The starting design is a 63-residue minibinder with three helices and a short, greasy tail. Its target is an ester cyclase from Pseudonocardiaceae, and the modelling finds no settled way for it to sit there. Every structure here is predicted, and every binding outcome is computed from those structures rather than measured.

Target sequence: MTGAQLVKHITEKVVNQGDLSIVYDLFASDYVAHKTGMSLPRGPEAFKMSVRQWRDAFPDYRVVIEDVFESGDLVTSRYVAEGTHLGALMGIPPSEKGFKITGTEVHRVADGKVAESWLADDIPRLLSDLGILAPVNTRPGQWT

Starting binder: SFSEKEIEKIKKAWENGNLDEAEKALKELKEKIIEKSGFSEESLKEIGKVIFLYFYLFFSFPV

Backbone model:
Amino acid sequence: MTGAQLVKHITEKVVNQGDLSIVYDLFASDYVAHKTGMSLPRGPEAFKMSVRQWRDAFPDYRVVIEDVFESGDLVTSRYVAEGTHLGALMGIPPSEKGFKITGTEVHRVADGKVAESWLADDIPRLLSDLGILAPVNTRPGQWT
Amino acid sequence: SFSEKEIEKIKKAWENGNLDEAEKALKELKEKIIEKSGFSEESLKEIGKVIFLYFYLFFSFPV
């Protein structure tokens, strides 16, 4: 399985289908993730918790990889993620509002497993789409 | 606003590896905001920072 195939497999089986039983087959036990301005816990348990949180709040949550590029050990993905607020979110009742965001991730693959990731996402757009934050100018129709 | 100082405490707990404490404190802060303000548009703006932090910490992996 190439690094690109591994990232696509994780996206479909773990993220889109919720199969957490294979996470330690696909991620290094000492997995490291990076997000600007914070330290994330080592190991894949934070990733597993994240998948559960996404799917609990948005049961139809789905990520589509638009592009994937592989160079040596690194895999870069560009994705679209969407869902509908059908579950309770931090005690906020389901609003039935939808969101659609884009993002990028870079992964380092070692020994057939994801060992390290650099994460970028558009959570402010998600919260704006759900009516939790003020709308951003980049929403369709904002100019009118 | 009570949210800025409380958010900083939560970030410090997270940075020290106290994940369960950070999550608990975030949920408690959210409950205090909702109890005080309800679900009005104004209260949703106030708790938006708390929800953003919760997403940033615990929804960190969209893929």

## Mutant 1: G48E/F58I

The double mutation G48E/F58I is predicted to diminish binding. Both sites lie in the binder's third helix, where a glycine becomes an acid and an aromatic ring becomes a branched side chain. Neither design docks reliably, so contacts cannot explain the loss. The starting design remains the running best.

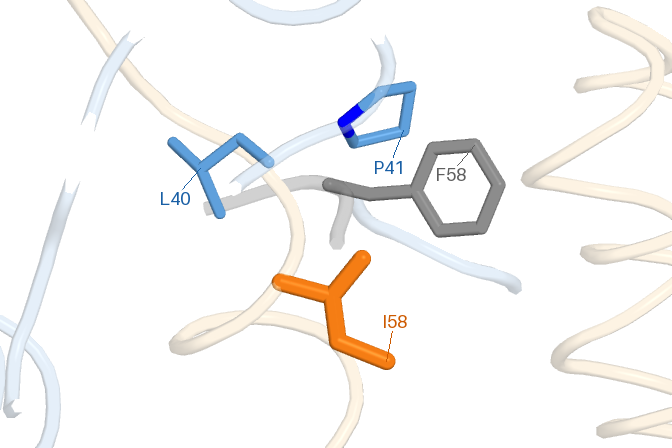
F58I near target L40 and P41, with the old binder laid onto the new pose, the old side chain in gray, the new one in orange and target residues in blue. Here and below, any dashes link polar atoms that lie close in one sampled model; the text follows the consensus of the predictions, so the two can differ.

## Mutant 2: F61Y

With F61Y, predicted binding is essentially unchanged. The mutation adds a hydroxyl to a ring in the binder's tail, but the binder's placement stays uncertain and the change is not kept.

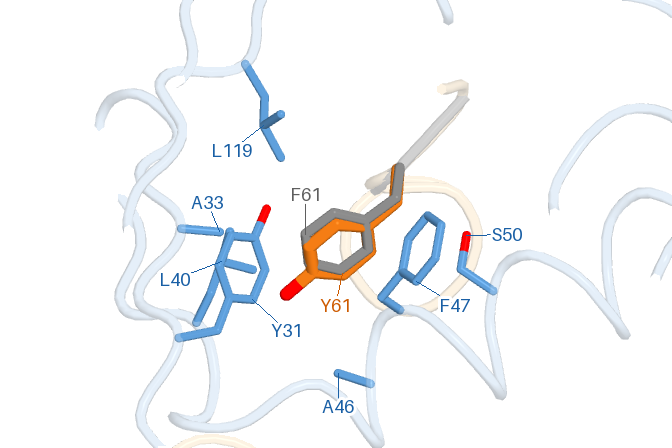
F61Y among target residues including A33, L40, F47 and S50.

## Mutant 3: F39Q/Y54H

F39Q/Y54H is predicted to be deleterious. The binder trades a loop phenylalanine for a polar amide, and a third-helix tyrosine for a smaller ring. Lost hydrophobic surface could be the cause, though there is no dependable pose to check this against.

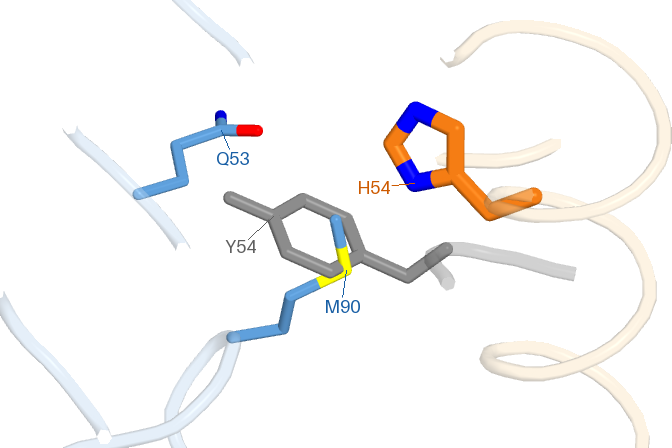
Y54H beside target Q53 and M90.

## Mutant 4: V63Q

V63Q is predicted to be neutral. Making the binder's last residue longer and more polar leaves the docking unresolved, and the valine stays.

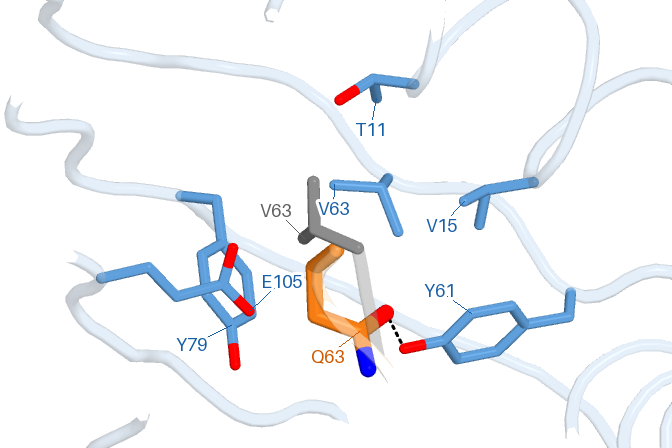
V63Q with target residues including T11, V15, Y79 and E105.

## Mutant 5: K30L/K45A

K30L/K45A leaves the modelled interaction about as strong as before. Lysines in the binder's second and third helices become nonpolar, yet no definite pose emerges. Neither mutation is carried forward.

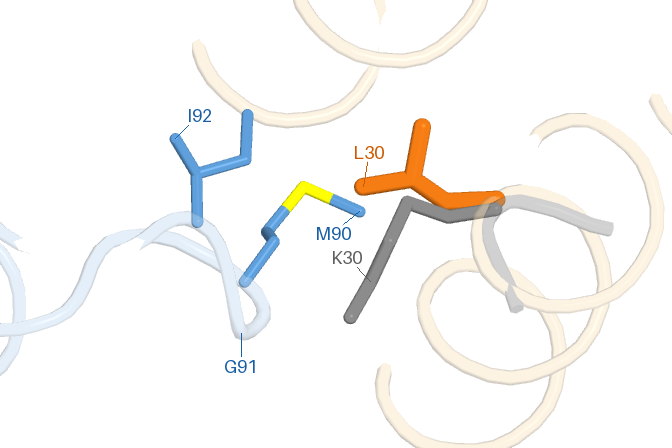
K30L near target M90, G91 and I92.

## Mutant 6: F39W/L57R

Under F39W/L57R, the modelled interaction gets weaker. The binder's loop ring grows, while a hydrophobic position in its third helix takes on a positive charge. With two changes and no trustworthy placement, the blame cannot be assigned.

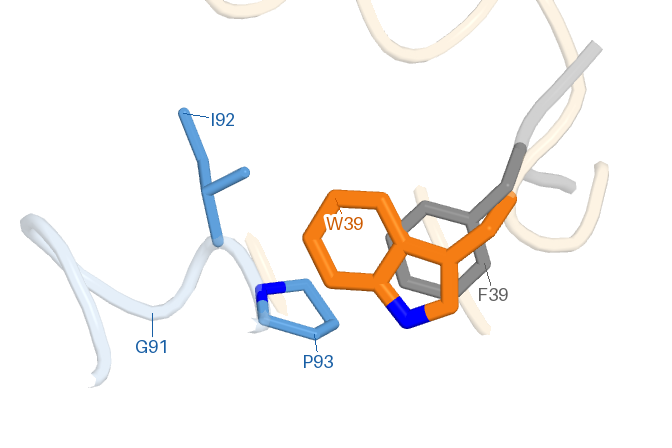
F39W near target G91, I92 and P93.

## Mutant 7: F39M/Y54F

The F39M/Y54F mutant is predicted to bind more weakly than the starting design. A flexible methionine replaces the loop ring, and binder position 54 loses its hydroxyl. The complex is again too uncertain to supply an explanation.

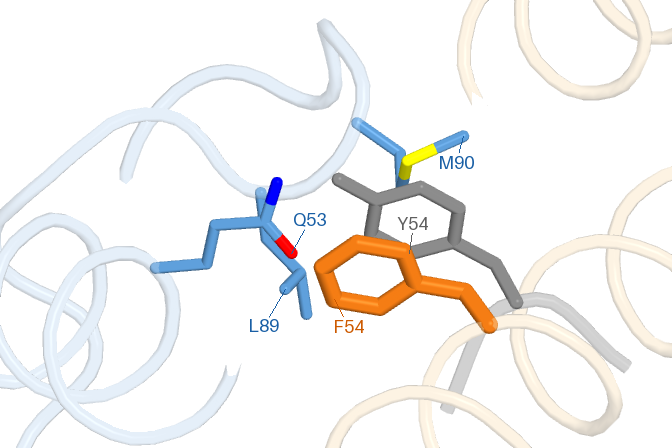
Y54F with target Q53, L89 and M90.

## Mutant 8: Y54F

Y54F alone is predicted to diminish binding. Only a hydroxyl is removed, which suggests that this group does something useful, perhaps as a hydrogen-bonding partner, although no reliable pose shows it here. That would also fit the mutant containing Y54H, since histidine lacks tyrosine's reach. The starting design is still the running best.

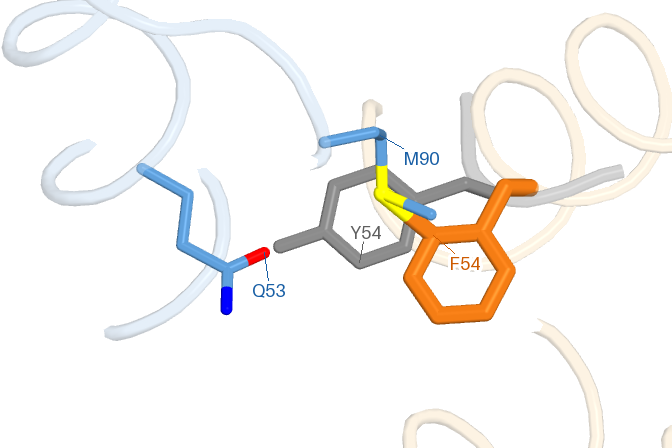
Y54F beside target Q53 and M90.

## Mutant 9: K30Y/F61Y

K30Y/F61Y is predicted to boost binding, and it becomes the running best. The binder now takes a well-defined position. Its Y30, in the second helix, rests against target M90, while its Y61 nestles among target A33, L40, A46, F47 and S50.

F61Y alone was neutral, so K30Y appears to make the difference, either by itself or in cooperation with it. Aromatic rings pair well with methionine, which may be why tyrosine helps at position 30 when leucine, tried alongside K45A, did not.

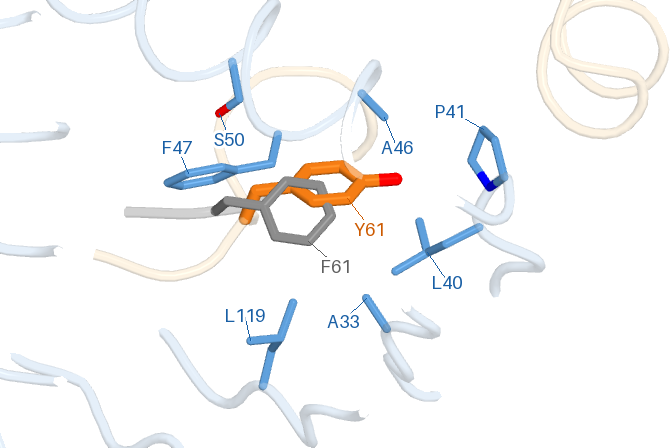
F61Y surrounded by target residues including A33, L40, A46, F47 and S50.

## Mutant 10: F58P

With F58P, predicted binding is sharply reduced. In the running best, binder F58 lies against target M49 and Q53, and its backbone hydrogen-bonds to target S50. The proline mutant loses its defined pose altogether. Proline removes the ring and tends to distort helices, and either effect could unseat this end of the third helix.

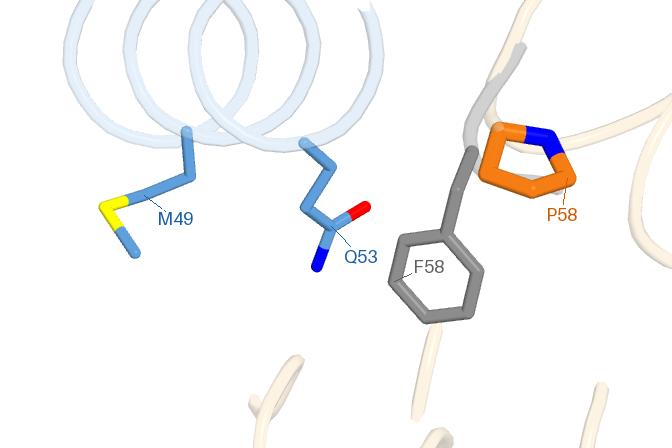
F58P next to target M49 and Q53.

## Mutant 11: L57V

L57V is predicted to be strongly deleterious. Binder L57, in the third helix, leans on target M38, and with valine there the binder no longer docks convincingly. Valine is shorter and branches close to the backbone, so it may both fall short of the methionine and suit the helix less well. The leucine stays.

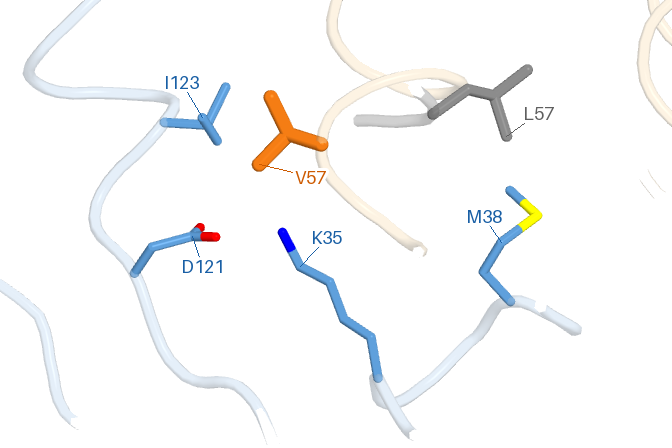
L57V, with the mutant laid onto the earlier design's pose, near target K35, M38, D121 and I123.

## Mutant 12: S60A/Y61F

S60A/Y61F is predicted to be neutral. In the binder's tail, S60 hydrogen-bonds to target K35, whereas A60 only grazes that residue and its surroundings. Binder F61 occupies much the same pocket as the tyrosine, exchanging target L40 for Y31 and L119, and makes backbone hydrogen bonds to target S50 and W54.

Elsewhere, binder P62 gains a backbone hydrogen bond to target Y61, while binder F58 loses its bond to target S50, among other shifts. The changes seem to cancel, and the pocket appears to accept either ring. The running best does not change.

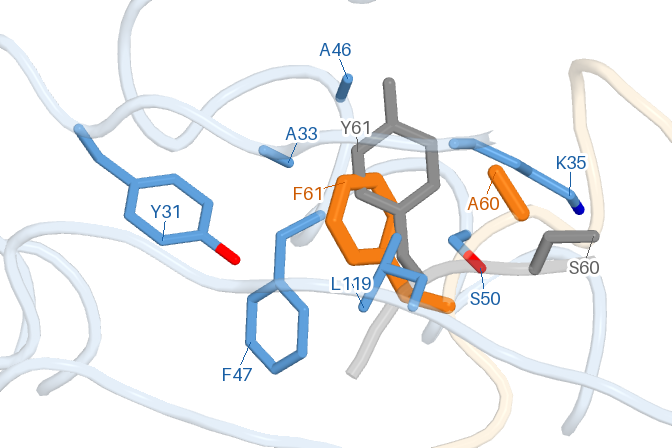
Y61F and S60A with target residues including Y31, K35, F47, S50 and L119.

## Mutant 13: Y56K

With Y56K, the modelled interaction gets stronger, and the mutation joins the running best. The old tyrosine, in the third helix, lies along target K35 and M38 and hydrogen-bonds to the backbone of target T36. The lysine keeps the M38 contact and forms a salt bridge with target D121, though it also sits near the positive charge of target K35.

The salt bridge may outweigh that repulsion, but the neighbours adjust too. Binder F59 reaches target A57, and binder S60 and Y61 gain backbone hydrogen bonds to target K35 and W54, respectively. Against that, binder Y61 leaves target L40, and binder V63 loses its backbone bond to target T11.

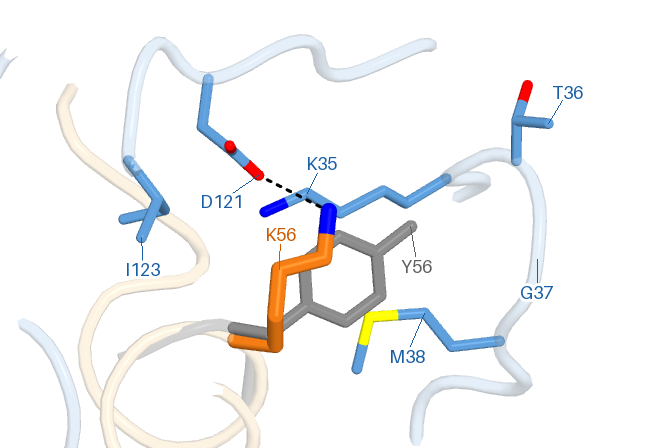
Y56K among target residues including K35, T36, M38 and D121.

## Mutant 14: E41Q/S60E

The E41Q/S60E mutant is predicted to bind far more weakly. Beforehand, binder E41 in the third helix has no consistent partner, and binder S60 makes a backbone hydrogen bond to target K35. Afterwards the whole placement is in doubt. A long, charged glutamate crowding the tail is the likelier cause, but the mutations are not tested separately. Both are dropped.

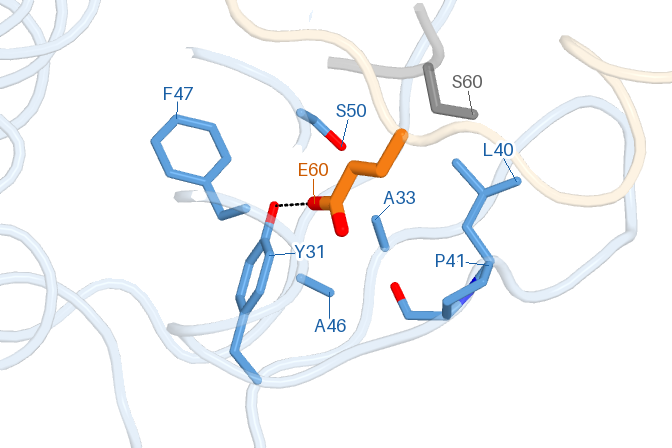
S60E with target residues including Y31, A33, L40 and S50.

## Mutant 15: W14Y

W14Y is predicted to be beneficial and is carried forward. In the binder's first helix, the tryptophan contacts target P41 and A46, while the tyrosine sits against target L40 and P41. Binder L19 also loses touch with target P41. The smaller ring may fit this target loop more comfortably, though the contacts alone do not make the reason clear.

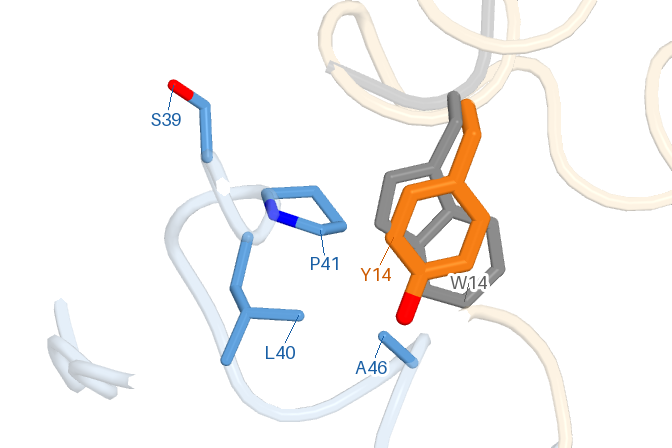
W14Y beside target S39, L40, P41 and A46.

## Mutant 16: E23L/S60A

After E23L/S60A, predicted binding is improved, giving a new running best. Binder E23, in the second helix, contacts target M49 and hydrogen-bonds to target Q53, whereas leucine only brushes them. Binder A60 preserves the backbone bond to target K35, which needs no serine hydroxyl.

Binder L26 now meets target M90, but binder F52 and K56 part from target I123, and K56 loses its salt bridge with target D121. That bridge therefore looks dispensable. Removing a charge beside the target's M49 might help, and S60A was part of a neutral pair earlier, but neither mutation is isolated and the contacts do not readily explain the gain.

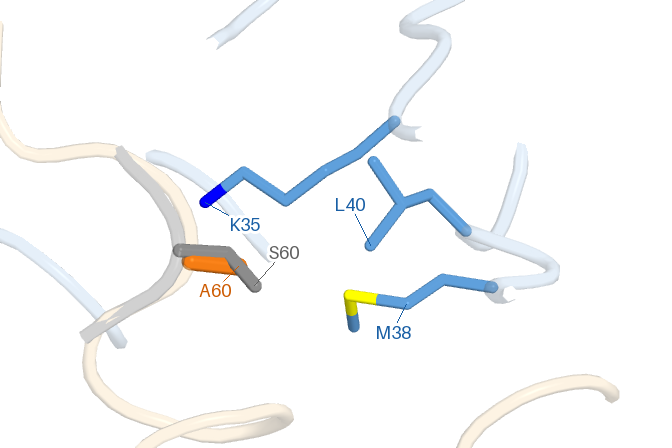
S60A near target K35, M38 and L40.

## Mutant 17: F58I

F58I, this time alone, is predicted to diminish binding greatly. The binder's phenylalanine spans target M49 and Q53. Isoleucine keeps Q53 and gains a backbone hydrogen bond to target S50, but lets go of M49. Binder F59 and V63 also lose target A57 and T11, respectively, and new contacts from binder L57 to target M38 and binder Y61 to target Y31 do not compensate.

Together with F58P, this suggests that position 58 needs a broad ring against the target helix, and that being hydrophobic is not enough.

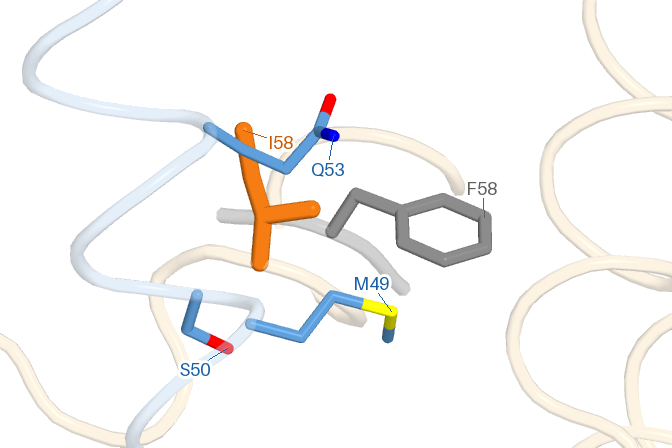
F58I beside target M49, S50 and Q53.

## The resulting design

The overall best is mutant 16, which carries W14Y/E23L/K30Y/Y56K/S60A/F61Y. It is predicted to bind far more tightly than the starting design, with a confidently modelled interface.

Final binder: SFSEKEIEKIKKAYENGNLDEALKALKELYEKIIEKSGFSEESLKEIGKVIFLYFKLFFAYPV

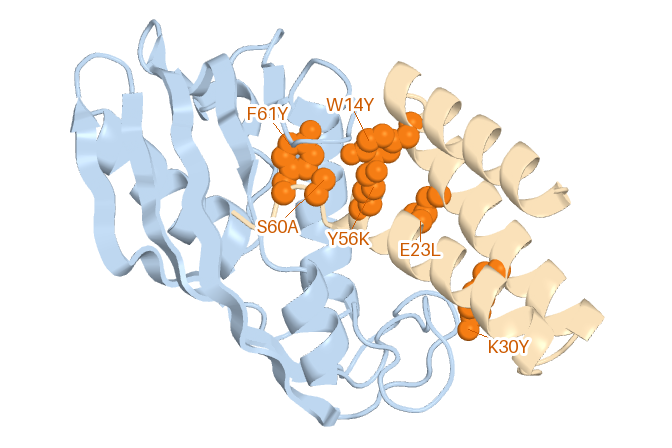
The whole final complex, with the target in pale blue, the binder in pale orange and the side chains that differ from the start as orange spheres.

## What this target wants

The predictions favor a largely hydrophobic, aromatic-rich interface built on the binder's third helix and tail. Binder Y54 touches target L89 and M90 and hydrogen-bonds to target Q53, a plausible reason to keep its hydroxyl. Binder F55 covers target L89, I123, L126 and L127, binder F58 spans target M49 and Q53, and binder F59 lies by target W54 and A57.

In the tail, they favor a small residue at 60 and an aromatic ring at 61, both making backbone hydrogen bonds, followed by P62 and V63 against target Y79. On the other helices, tyrosine suits binder position 30, facing target M90, and position 14, facing target L40 and P41. Lysine does better than tyrosine at 56, even though its salt bridge does not last, and binder E41 ends up pairing with target R139.

The changes to avoid, by these predictions, are removing the hydroxyl at binder position 54, shortening L57 to valine, and replacing the ring at 58 with proline or isoleucine. Glutamate at 60 and substitutions for F39 also deserve caution, though they appear only alongside other mutations.